Mutating a minibinder against a Verrucomicrobiae thioesterase

The target was a thioesterase from Verrucomicrobiae, possibly a single domain of it.

Target sequence: MKCIKTRETVLFYDTDCGGVVSNIAYLRYIERARCTLLAELGMELTAMNETNLFPAVIRTEVDYLSPARLGDEVEVSACMEGAERVRATCGFELSVSGERVVARAKQIVALVQMPSGRPRRIPADWFTDNESGESF

Starting binder: SNEELMMEILDLLDKLYEILDEDPDNIEAEEAIDELSWALWNLFRGDGDITEEEVEEALERVSEWIAEQ

In silico complex, binder last:
């Protein structure tokens, strides 16, 4: 299972009343982590322009488990948890101080070929996590 | 909802691509993929003329075809 981690410092504009991270801010952290995960899988932003193959997020599910606050360091773990032929499931875990989980999320992602929007096969090597590309 | 329909489309697309893996020249599977891909894109963009009833009819027809394979 391919996984990456990113870090976010909770800034003032990330918070709502009471200094707690807003739901929208969590989604931005998730997107940056997904972009990093996709880049590790060969889908950097520049590669997307060359292939016209883009991620389309069909569903996002988020559980908000405890608050993150102004000045916290949020670690985002993003993993490619599974896929079918034309859909991939990305899982996310957001934590503070390395142990307190503040949110968990899943996204269902299709890869669409532009300009038609046609879904394309998810690369089989997205589900391998070794240097030789072995699968589960 | 549009999300539920899109997920159903993805379910059938997964099965159709599996059929093509075993029979790459299957014209009916390719045509079904084209039809469902068009429906998926219109639902995702939200700017198409496709109706929920039209998507449901396509899903039923393709699902029945898949079951016969």

All structures and binding effects described here were computed, not measured.

The first mutant combined L10Y and D34F. In the starting binder, which served as the reference, L10 lay against target I58 and R87, and D34 formed a salt bridge with target R118. The mutant was predicted to bind more weakly. It could not be placed reliably on the target, leaving the cause unclear.

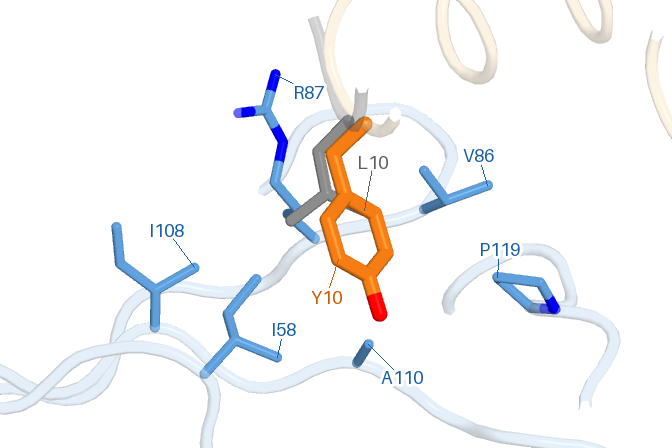
L10Y near target I58, R87 and P119, with the old side chain gray, the new one orange and target residues blue. In every panel, a dashed line is a polar contact in that particular model; a bond that most other predictions lack is treated as absent in the text.

Next came E3W, D11E and E18P. Binder E3 and D11 paired with target R59 and R87, respectively, and E18 touched target R85. The combination was expected to hurt, and its placement was uncertain. Losing an ion pair could have contributed, as could putting proline in a helix.

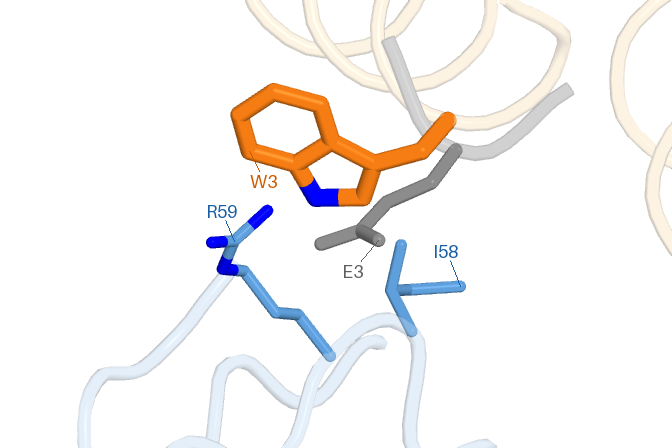
E3W beside target I58 and R59.

L10Y returned with M6I; both original residues touched target I58. Predicted binding was essentially unchanged. Binder I6 only grazed I58, while Y10 reached target V86, A110 and P119 as well as I58 and R87. Tyrosine could apparently fit here, at least alongside I6. The reference stayed.

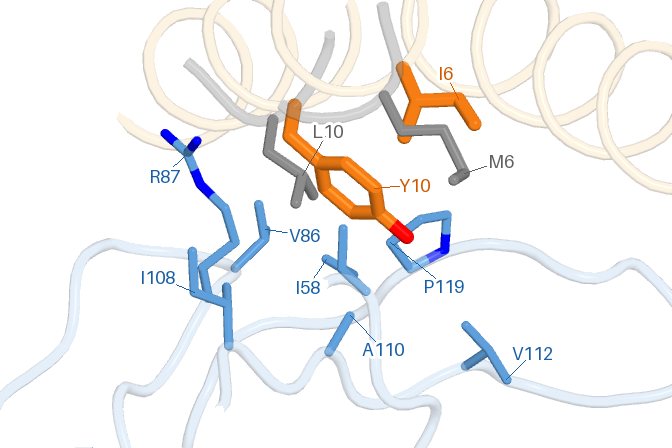
L10Y and M6I with target I58, V86, A110 and P119.

E3Q, M7I and D21Y altered two acids, paired with target R59 (E3) and R85 and R121 (D21), and a methionine resting on target R59 and I108. Weaker binding was predicted. No dependable model of the complex emerged, though removing acids that faced arginines was a plausible cost.

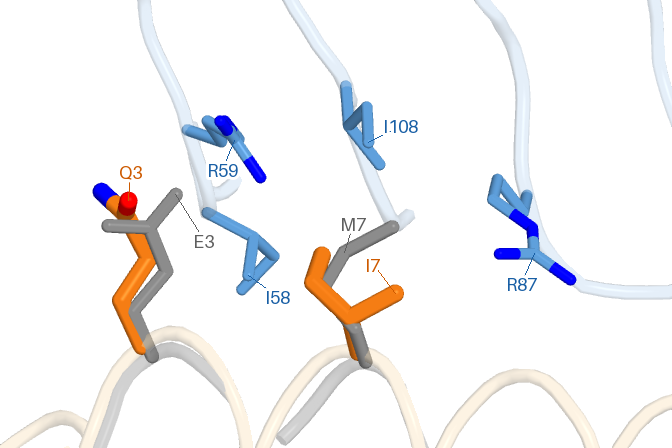
M7I and E3Q near target R59 and I108.

M7L was tried with L13M, at a position that barely reached target V86 and P119. This pair was expected to help and became the reference. Binder L7 settled against target I58 and I108, with a backbone hydrogen bond to R87, and M13 met target P119. Binder L10 shifted from I58 toward target A110 and P119. Better nonpolar packing may explain the gain, though neither mutation was tested alone.

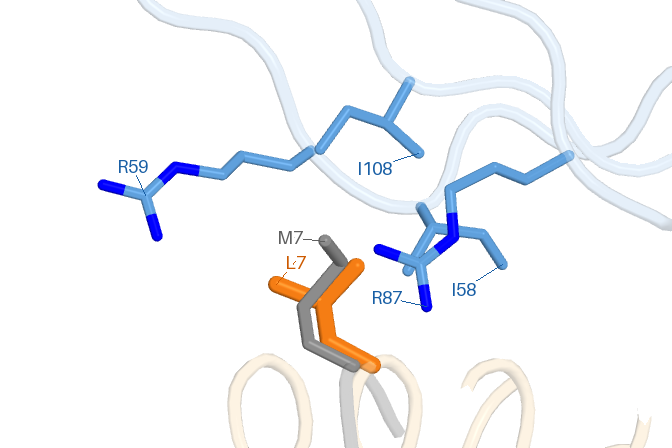
M7L among target I58, R59, R87 and I108.

E30D and D34E swapped the two acids paired with target R118, while F44L replaced a ring lying on target A56 and I58. The mutant was predicted to bind much more weakly. Both salt bridges survived, but L44 touched only A56, and binder L7 and E18 lost polar contacts with target R87 and R85. The smaller side chain may have covered the nonpolar surface less well.

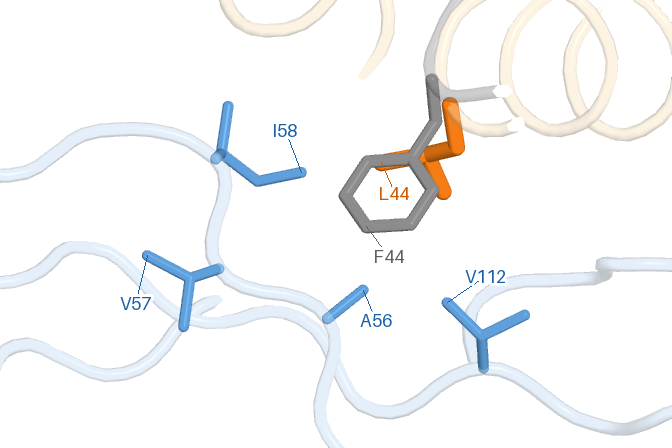
F44L beside target A56, I58 and V112.

The next mutant carried D14E and I33V. Binder D14 sat near the like-charged target E84 and hydrogen-bonded to the backbone of target R85 and V86; I33 leaned on target R118. The expected effect was neutral, so the reference stood. E14 gained a salt bridge to R85, but V33 scarcely reached R118 and binder L10 lost packing, perhaps cancelling the gain.

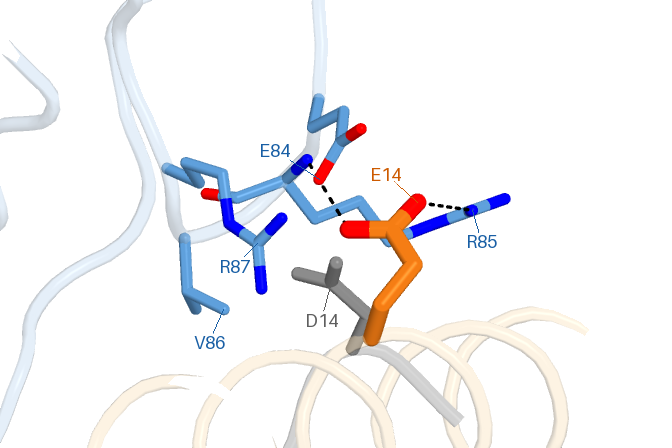
D14E by target E84, R85, V86 and R87.

E18D was paired with L40F. Binder E18 formed a salt bridge with target R85, and L40 touched target P119. Tighter binding was predicted, making this the new reference. D18 paired with target R121 as well as R85, while F40 spanned target I58, V112 and P119. The ring plausibly filled that nonpolar patch more fully, although the added ion pair could also have mattered.

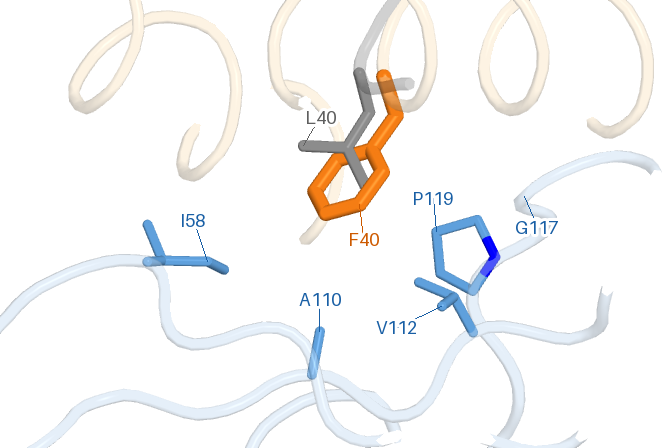
L40F with target I58, V112 and P119.

E30A, I33R and F40I then changed two residues contacting target R118, along with the ring on I58, V112 and P119. These mutations were expected to hurt badly, and the binder found no convincing position. A lost salt bridge, a positive charge near R118 and a smaller residue at 40 were all possible causes.

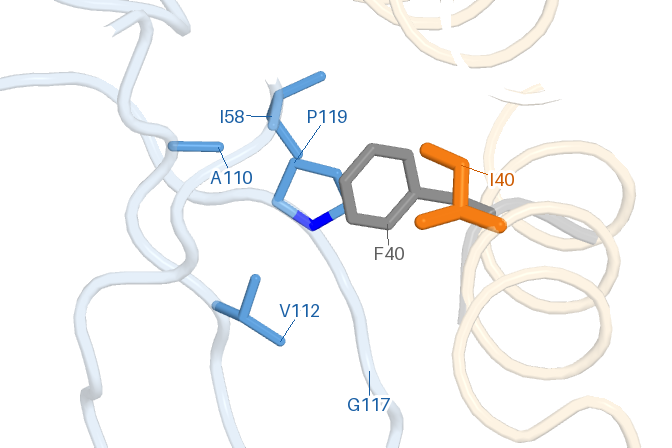
F40I near target I58, V112 and P119.

Another mutant combined L10V, I33D and F40L. Binder L10 nestled among target V86, R87, A110 and P119, beside the patch under F40, and I33 touched target R118. The prediction was for far weaker binding, again without a trustworthy placement. Shrinking two nonpolar side chains probably left the interface underfilled, though I33D may have shared the blame.

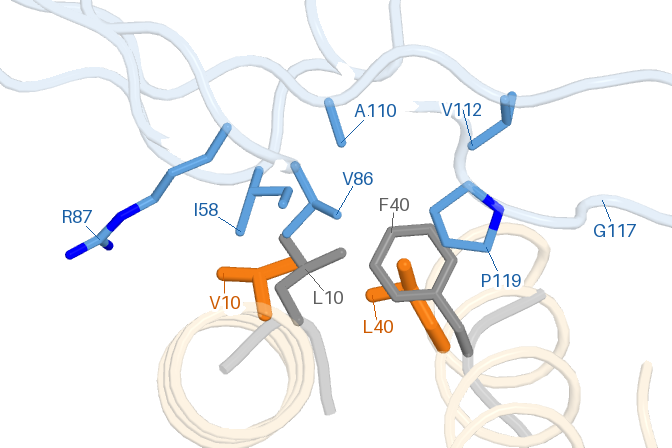
L10V and F40L with target I58, V86, A110 and P119.

L7I and W41Y followed. Binder L7 contacted target I58, R87 and I108, and W41 covered target M114, S116 and G117. Together they were expected to hurt. I7 traded R87 for target R59, Y41 no longer reached M114, and binder Y17 lost hydrogen bonds to target R118 and P119. The smaller ring or isoleucine's branching near the backbone may have disturbed the fit.

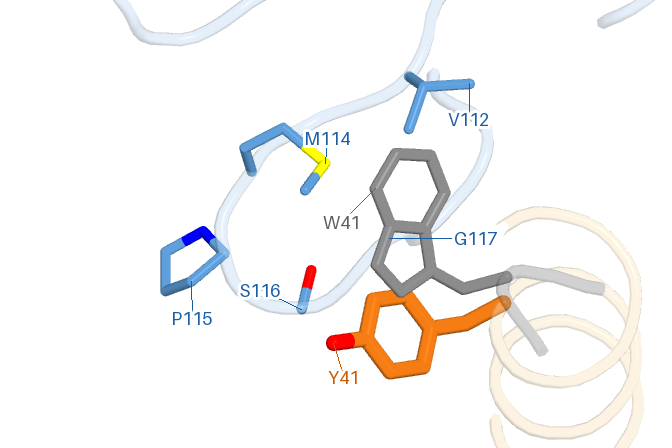
W41Y beside target M114, S116 and G117.

E3Q and D14W changed acids that formed salt bridges with target R59 and R85, respectively. This mutant was predicted to bind more weakly. Q3 hydrogen-bonded to R59 and the backbone of target I58, and W14 lay on target R85 and V86. Those neutral contacts apparently did not make up for the lost charges.

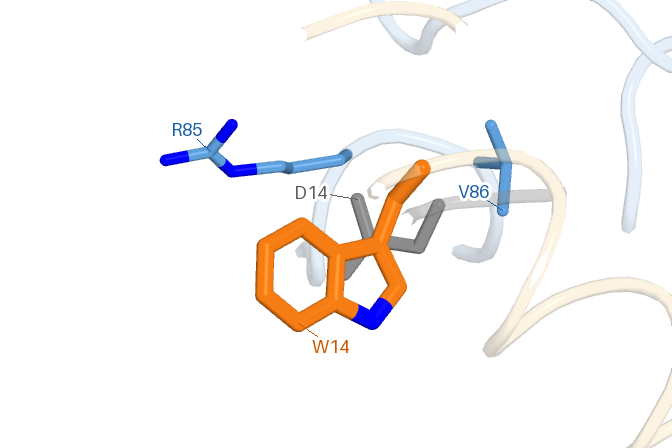
D14W against target R85 and V86.

M13V, D14E and D34R altered residues that met target P119, R85 and R118, respectively, the latter two through salt bridges. The trio was expected to help and became the reference. V13 only brushed target V86 and P119, E14 rested on R85 and V86 near target E84, and R34 sat close to the like-charged R118. These contacts did not explain the gain, but they suggested that the salt bridge from binder position 34 was dispensable.

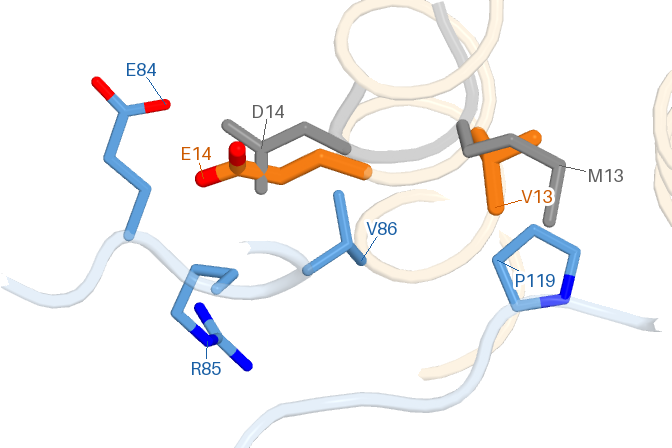
D14E and M13V with target E84, R85, V86 and P119.

E8Q and R45E changed binder residues with no lasting hold on the target. Predicted binding stayed about level, and the mutations were not kept. Neither new side chain engaged the target, which probably explained their lack of effect.

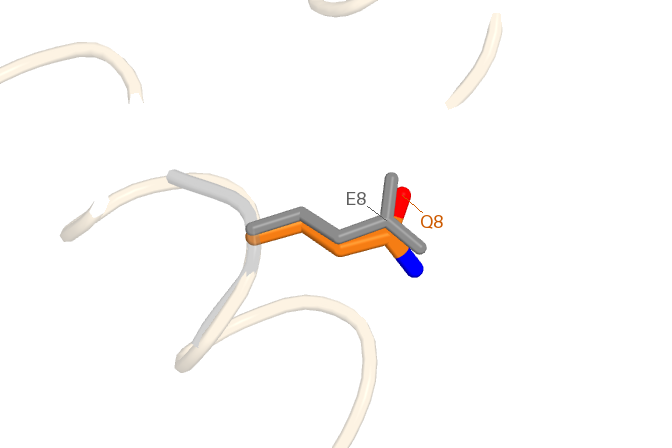
E8Q, with no target residue near enough to draw.

I33V was then combined with F44Y, at positions touching target R118 and A56, respectively. No appreciable change was predicted, and the reference remained. Both contacts persisted, suggesting room for conservative replacements.

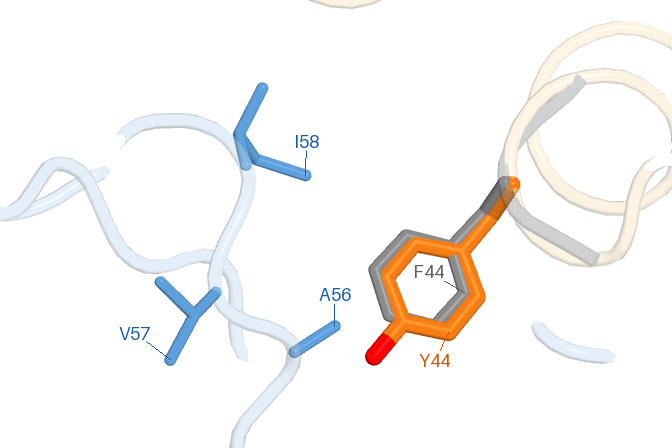
F44Y near target A56, V57 and I58.

F44Y also appeared with I27E and V62T; of the original residues, only F44 consistently touched the target, at A56. The expected effect was again neutral, and the reference was retained. Y44 kept that contact, while E27 and T62 stayed clear of the target and so probably mattered little.

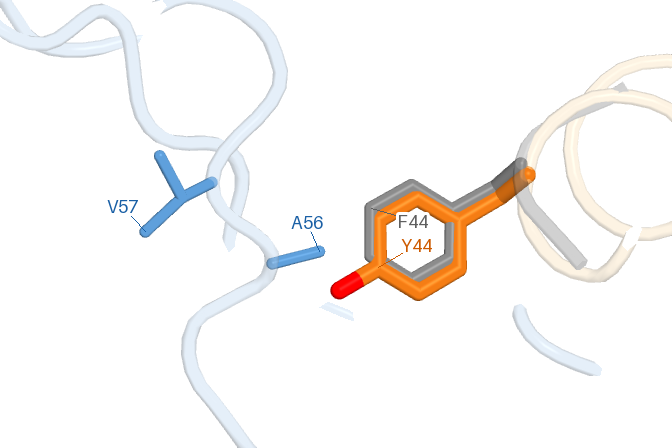
F44Y beside target A56 and V57.

The best design therefore carried M7L, L13V, D14E, E18D, D34R and L40F. It was predicted to bind much more tightly than the starting binder, with a confidently modelled interface.

Final binder: SNEELMLEILDLVEKLYDILDEDPDNIEAEEAIRELSWAFWNLFRGDGDITEEEVEEALERVSEWIAEQ

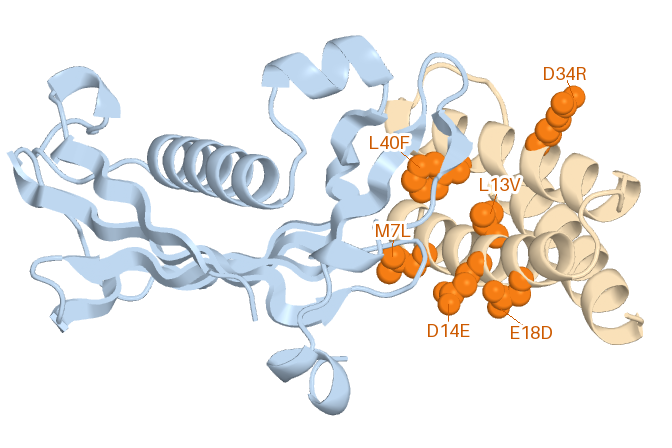
The final complex, with the target pale blue, the binder pale orange and side chains that differ from the start as orange spheres.

For this target, the predictions favored a well-filled nonpolar center: binder M6 and L7 on target I58, L10 among target V86, A110 and P119, and F40 across target I58, V112 and P119. They also favored tryptophan at binder position 41, reaching target M114, and phenylalanine or tyrosine at 44, over target A56. Binder Y17, never mutated, supplied hydrogen bonds to target R118, P119 and R121.

Around that center, the favored designs set acids against the target's arginines: E3 with R59, D11 with R87, E14 and D18 by R85, D21 with R85 and R121, and E30 with R118. Position 34 was the exception and tolerated arginine. The predictions argued against shrinking binder residues 10, 40, 41 or 44, isoleucine at 7, charge at 33, proline in the first helix, and neutralizing the acids at 3, 14, 21 or 30. Each warning came from mutants with several mutations, so the individual costs remained uncertain.